A leucine at the end of a target helix lies at the heart of this site, where binder helices close around it. The target is a DUF4123 domain-containing protein from Burkholderiales, and the binder is a 67-residue minibinder.

Target sequence: MMNTAHWRVQELQHHSADIAWLNAEDARRAYEVAGLHDSKTHFGLNVNTVDSIERLVFGNDAATATKWLRARMPGTQQIVVVFGEDECFLCSSVFLVENWSDIFVPSRDDAMIYSHDTPLILFYCHENEIEVGQRRVFD

Starting binder: SKLDLLFKLMESVAAEIRKKFPTRLFDRRKRKEDEGEEEGEDEKEEEEFNKAVEKLYVALKKILKKA

The predicted pose of the binder on its target:
Amino acid sequence: MMNTAHWRVQELQHHSADIAWLNAEDARRAYEVAGLHDSKTHFGLNVNTVDSIERLVFGNDAATATKWLRARMPGTQQIVVVFGEDECFLCSSVFLVENWSDIFVPSRDDAMIYSHDTPLILFYCHENEIEVGQRRVFD
Amino acid sequence: SKLDLLFKLMESVAAEIRKKFPTRLFDRRKRKEDEGEEEGEDEKEEEEFNKAVEKLYVALKKILKKA
């Protein structure tokens, strides 16, 4: 279990029924998987390991952003949200789509989000922008 | 399932990659303010990283197909 005194655990305490924080070993593993898909040259997805990348600037219209995300995260998937090496949690894709604006704070947060069920991966950028793509299957 | 096995492969690739390329997620915004020398090293490192990831993934995938 992640340290329950950690500020992000406390900030998201009202979602505790929907979030499962990863222990240190699992969080490190998720962080390293996310690292395969992090661009080293810009705040976004690695174009060599992620296909079909689409980008949205989230602006002031949260409802439009939510619809955009819902269209790209169909069904219910188990996802990992990675903020940092010791700050990772599991949730459903439905939960993320409905609550992203409460979870991610512009000017503060960068996060990698990837699915355990499909190749789906997202990068939330601190400038309130998001990239969505599919983790590449090498031939 | 084949997807489950594929995702376990990605974890294995990540575990092998970190032995040579320490993971530093989100750590490039500082470098945009630095001198151009760091910029050239980042591009070179990214090229080496991506080649290593692809090589490992393809090798492990071939092992999976034979099983």

Every structure here is a prediction, and every binding outcome is inferred from those predictions without any measurement.

That leucine is target L36. At the start, the binder meets it with M10, V13, A14 and I17 from helix 1 and F49 from helix 3, while a loop and helix 2 cover neighbouring surface. Each trial edits the incumbent, the best binder so far, and is compared with it.

## Trial 1

Problem: What follows from A to L at position 14 in helix 1 and Y to W at position 57 in helix 3?

Solution: Computed binding goes down sharply. Binder A14 sits against target E32, V33 and L36, and binder Y57 against target V137 and F138. Both replacements are bulkier and may crowd these surfaces, but the variant cannot be placed reliably, so its contacts are unknown.

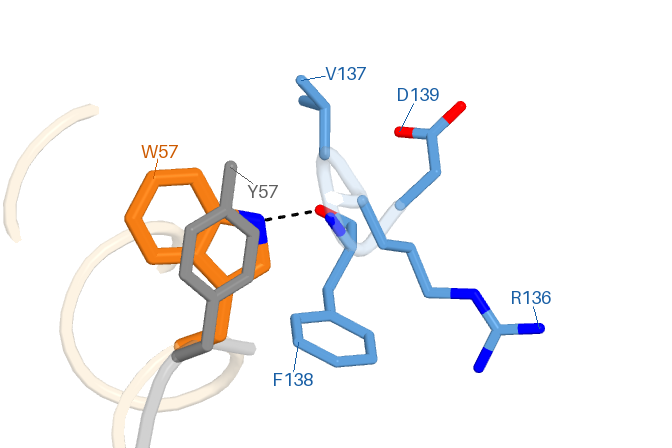
Y to W at position 57 near target R136, V137 and F138, with the old side chain gray, the new one orange and target residues blue. Only one of the repeated predictions is pictured each time, with dashes for its possible hydrogen bonds; the text counts only contacts that most of the models share.

## Trial 2

Problem: How does the binder fare with F to T at position 7 in helix 1 and F to L at position 26 in the loop?

Solution: Computed binding falls steeply, leaving no dependable pose. Binder F7 covers target H116 through P119 and R135, while binder F26 occupies a largely hydrophobic pocket including target F83, A111, M112 and F123. Smaller side chains may fill these spaces poorly, though either edit could be responsible.

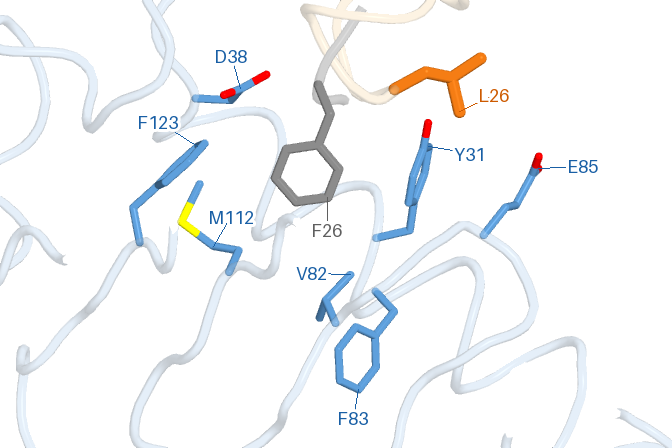
F to L at position 26, overlaid on the earlier pose, near target F83, M112 and F123.

## Trial 3

Problem: Helix 3 receives E to G at position 43 and E to R at position 46. What happens?

Solution: Computed binding goes far down. Binder E43 only grazes target T41, but binder E46 hydrogen-bonds to the backbone of target K40. The new arrangement is uncertain. Arginine may lose that bond and repel the lysine, and glycine may loosen the helix.

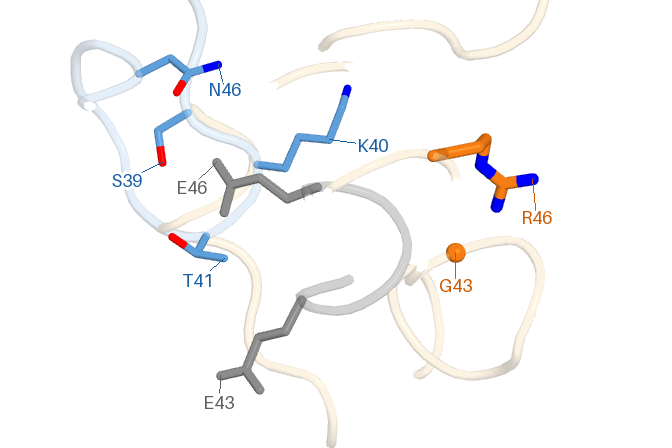
E to G at position 43 and E to R at position 46, overlaid on the earlier pose, near target K40 and T41.

## Trial 4

Problem: What comes of E to L at position 11 in helix 1 with F to W at position 26?

Solution: Computed binding goes down. In the incumbent, E11 rests on target V33, but neither replacement has trustworthy contacts. Tryptophan keeps an aromatic ring yet may be too large for the pocket, while leucine removes a charge from the helix.

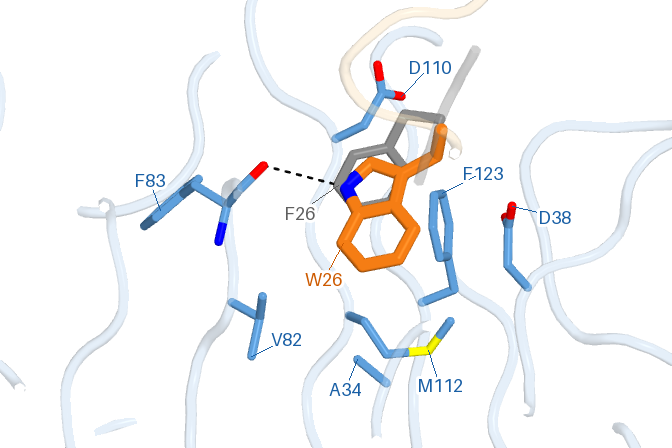
F to W at position 26 near target F83, M112 and F123.

## Trial 5

Problem: What is the effect of I to V at position 17 in helix 1 and F to R at position 26?

Solution: Computed binding drops, and the binder's placement becomes unclear. Valine shortens a side chain that reaches target L36. Arginine brings a charge to a position surrounded mostly by nonpolar groups, where burial is probably costly.

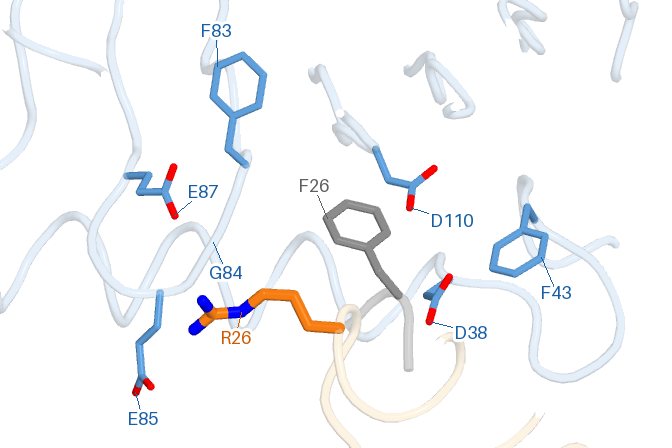
F to R at position 26 near target D38, F83, E85 and D110.

## Trial 6

Problem: How do F to H at position 26 and, in helix 2, R to D at position 28 perform?

Solution: There is a large fall in computed binding. Binder R28 lies along target K40 and F43, which a short aspartate may not reach, and histidine offers the hydrophobic pocket a smaller, more polar ring. No reliable pose is available to check either idea.

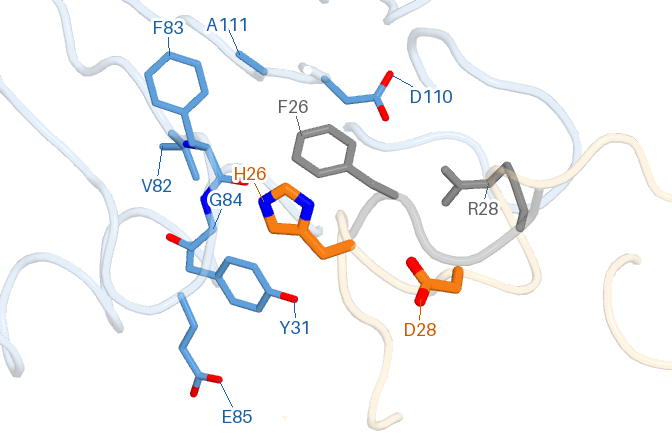
F to H at position 26 and R to D at position 28, overlaid on the earlier pose, near target Y31, F83 and D110.

## Trial 7

Problem: Helix 1 takes E to W at position 11 and A to N at position 14. What results?

Solution: Computed binding declines. Both original residues touch target V33, and the new contacts are unresolved. Added bulk may hold the helix away, and asparagine's polar amide seems a poor partner for target V33 and L36.

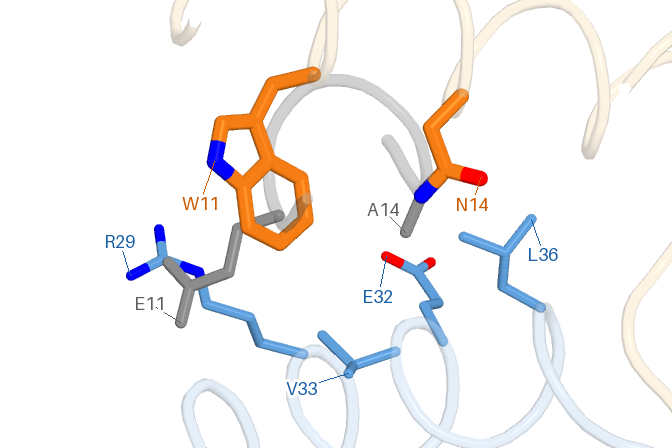
E to W at position 11 and A to N at position 14 near target E32, V33 and L36.

## Trial 8

Problem: What do F to K at position 7 and A to I at position 14 do together?

Solution: They send computed binding down, with no settled pose. Lysine could be repelled by target R135, and branched isoleucine may not fit where alanine approaches target L36.

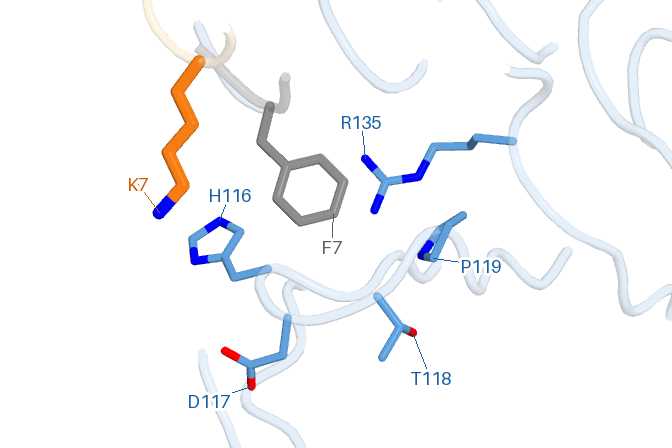
F to K at position 7, overlaid on the earlier pose, near target H116, T118 and R135.

## Trial 9

Problem: What if F to H at position 26 accompanies K to V at position 61 in helix 3?

Solution: Computed binding goes down a long way. Binder K61 hydrogen-bonds to the backbone of target F138, which valine's side chain cannot do. The variant's contacts are uncertain, but a second large loss with histidine suggests that the pocket prefers phenylalanine.

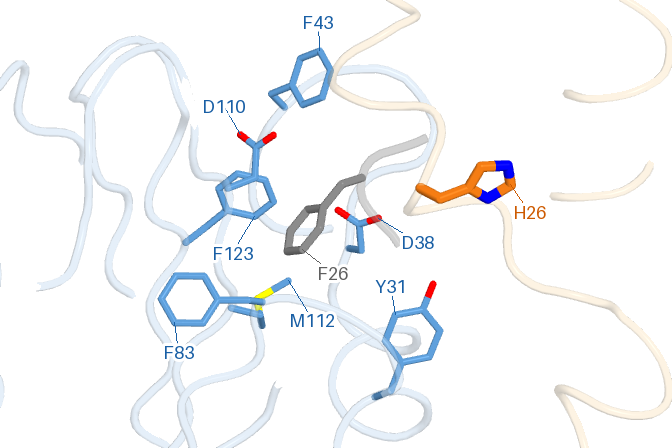
F to H at position 26, overlaid on the earlier pose, near target F83, M112 and F123.

## Trial 10

Problem: How does A to L at position 14 fare alongside F to W at position 49 in helix 3?

Solution: Computed binding drops heavily, and the starting design remains the incumbent. Binder A14 and F49 both touch target L36. Enlarging both plausibly overfills the space around it, although the variant gives no credible pose to inspect.

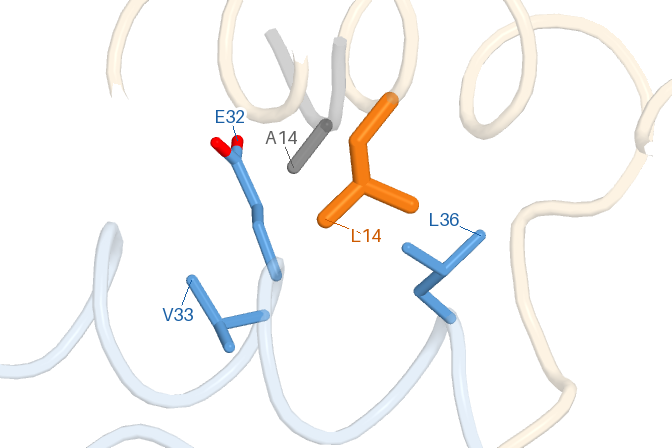
A to L at position 14 near target E32, V33 and L36.

## Trial 11

Problem: What follows from R to A at position 29 in helix 2 and D to I at position 42 in helix 3?

Solution: Computed binding goes up, and both edits enter the incumbent. Binder position 29 gives up its salt bridge to target D110 and most of its contact with target F43. Binder I42 settles against target K40 and T41, where aspartate only brushed the lysine. Elsewhere, binder R18 gains contact with target Y31 and no longer sits close to the like charge of target R28. Better packing and less repulsion may outweigh the lost bridge, but neither edit is tested alone.

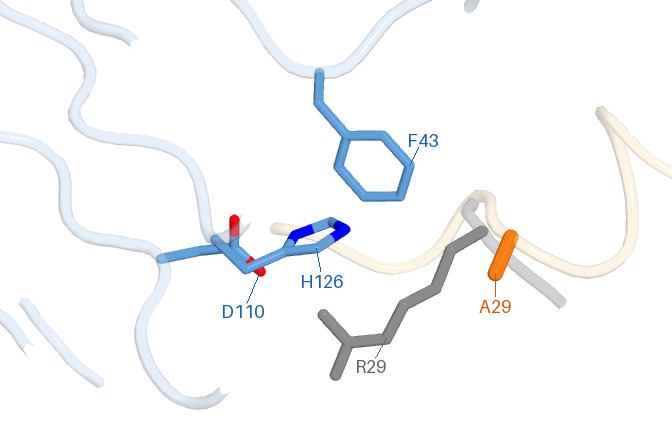
R to A at position 29 near target F43, D110 and H126.

## Trial 12

Problem: The loop takes L to G at position 25, and helix 2 takes K to R at position 30. What happens?

Solution: Computed binding goes up sharply, so both edits are carried forward. Binder K30 has no steady partner, whereas R30 hydrogen-bonds to target Y31 and forms a salt bridge with target E85, a double role suited to its broad guanidinium group. Glycine surrenders most of leucine's packing and its backbone bond to target Y31. Binder F26 loses its backbone bond to target D38, while binder R24 gains bonds to the backbone of target G35 and D38. Glycine may let the loop resettle, though the edits' contributions cannot be separated.

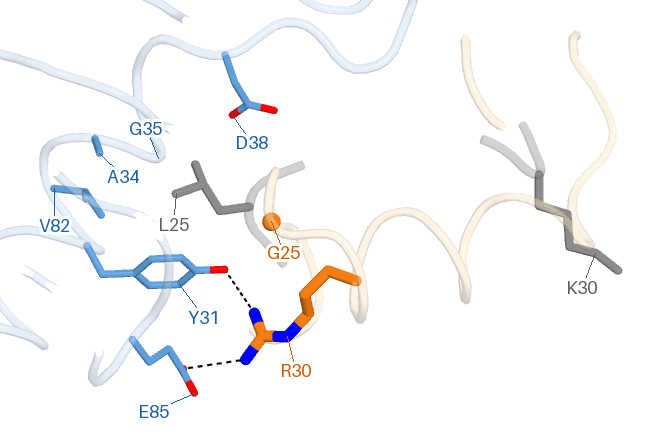
L to G at position 25 and K to R at position 30 near target Y31, D38 and E85.

## Trial 13

Problem: What comes of F to N at position 7 and M to I at position 10, both in helix 1?

Solution: Computed binding holds about level, and the incumbent stays. Binder N7 trades the ring's packing for a hydrogen bond to the backbone of target H116. Binder I10 meets target V33 and V137, whereas the incumbent's methionine only skims target L36. Gains and losses appear to cancel.

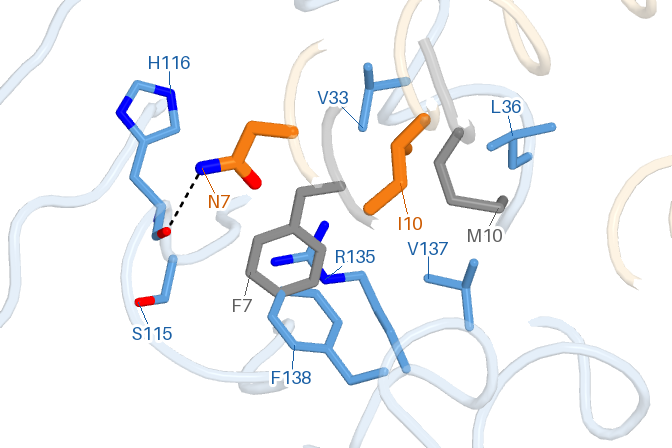
F to N at position 7 and M to I at position 10 near target V33, H116 and V137.

## Trial 14

Problem: How do R to M at position 18 in helix 1 and K to F at position 32 in helix 2 perform?

Solution: Computed binding plunges. Methionine still touches target E32 but loses arginine's salt bridge to target E85 and its contact with target Y31. The bridge from binder E11 to target R29 also disappears. Binder position 32 has no lasting contact in either form, making position 18 the likelier cause.

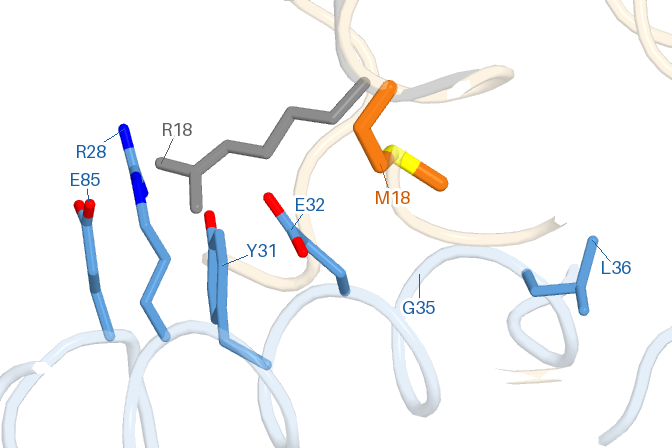
R to M at position 18 near target Y31, E32 and E85.

## Trial 15

Problem: What is the effect of A to K at position 14 with E to Y at position 45 in helix 3?

Solution: Computed binding goes down steeply. Binder K14 keeps target L36 but loses target E32 and V33, suggesting that the long side chain displaces the helix. Binder E45 pairs with the positive charge of target K40, while neutral tyrosine finds no steady partner. Either loss could matter.

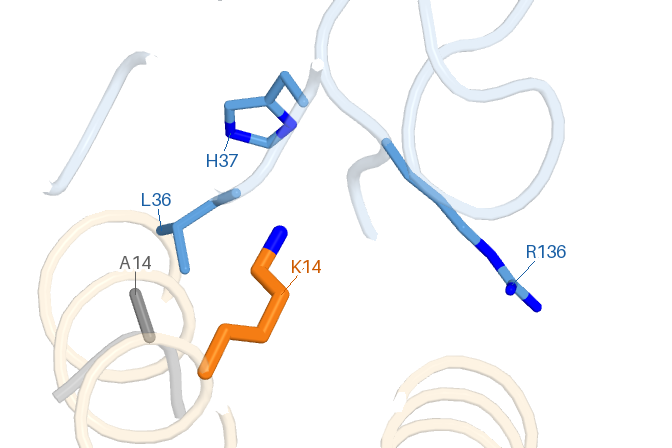
A to K at position 14, with the old binder overlaid on the new pose, near target L36, H37 and R136.

## Trial 16

Problem: What do F to Y at position 7 and K to M at position 61 do together?

Solution: They bring a large drop in computed binding. Binder Y7 gains hydrogen bonds to target R135 and the backbone of target T118, but no longer lies against target H116. Binder M61 scarcely reaches target F138, and binder E54 loses its salt bridge to target R136. The new bonds apparently fail to repay these losses.

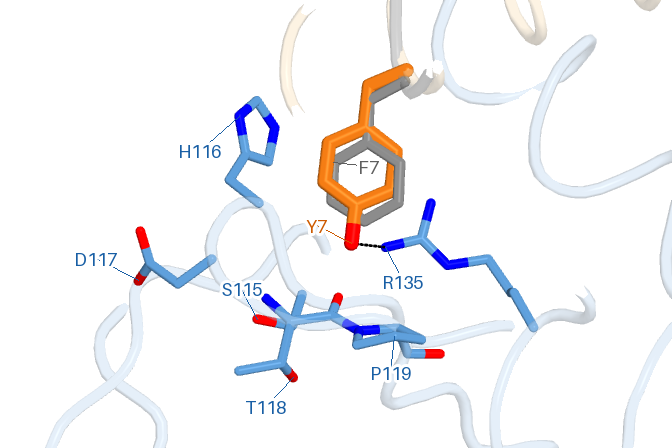
F to Y at position 7 near target H116, T118 and R135.

## Trial 17

Problem: How does the binder fare with L to F at position 3 in helix 1 and E to R at position 43 in helix 3?

Solution: Computed binding goes down. Binder L3 rests on target P119 and binder E43 grazes target T41, but neither replacement holds a contact. Binder E11 also loses its bridge to target R29, and binder R30 its bond to target Y31. The local contacts do not explain these more distant changes.

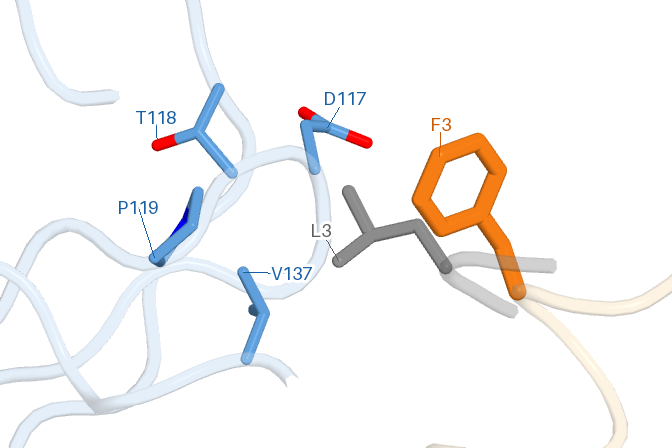
L to F at position 3 near target T118, P119 and V137.

## What the target wants

The best design is the incumbent from trial 12, with computed binding far above the start. It carries L to G at position 25, R to A at position 29, K to R at position 30 and D to I at position 42.

Final binder: SKLDLLFKLMESVAAEIRKKFPTRGFDRARRKEDEGEEEGEIEKEEEEFNKAVEKLYVALKKILKKA

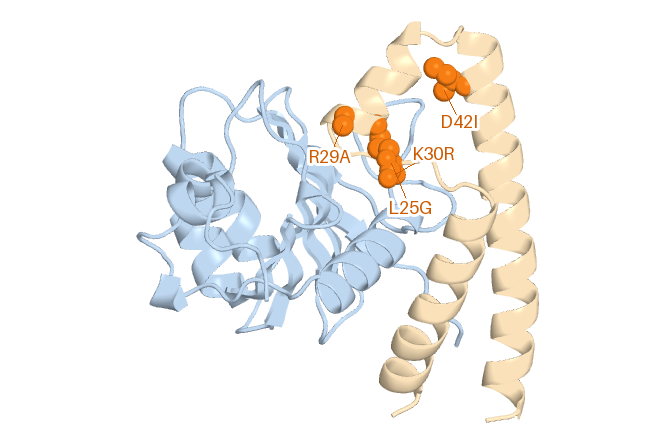
The final complex, with the target pale blue, the binder pale orange and side chains that differ from the start as orange spheres.

The predictions favor a close nonpolar fit around target L36, with a small alanine at binder position 14 among V13, I17 and F49. They favor phenylalanine at binder position 26, in the pocket by target M112 and F123, preceded by a flexible glycine. Binder L3, F7, Y57 and K61 extend the packing toward target P119, H116 and F138.

Around this core, the predictions favor complementary charges: binder arginines at 18 and 30 facing target E85 and Y31, and binder glutamates at 45 and 46 beside target K40, supported by nonpolar I42.

They argue against enlarging binder position 14, replacing binder F26 or removing those charged partners. Binder position 7 is less strict, accepting asparagine when isoleucine occupies position 10. Because every trial pairs edits, each preference for a single position remains an inference.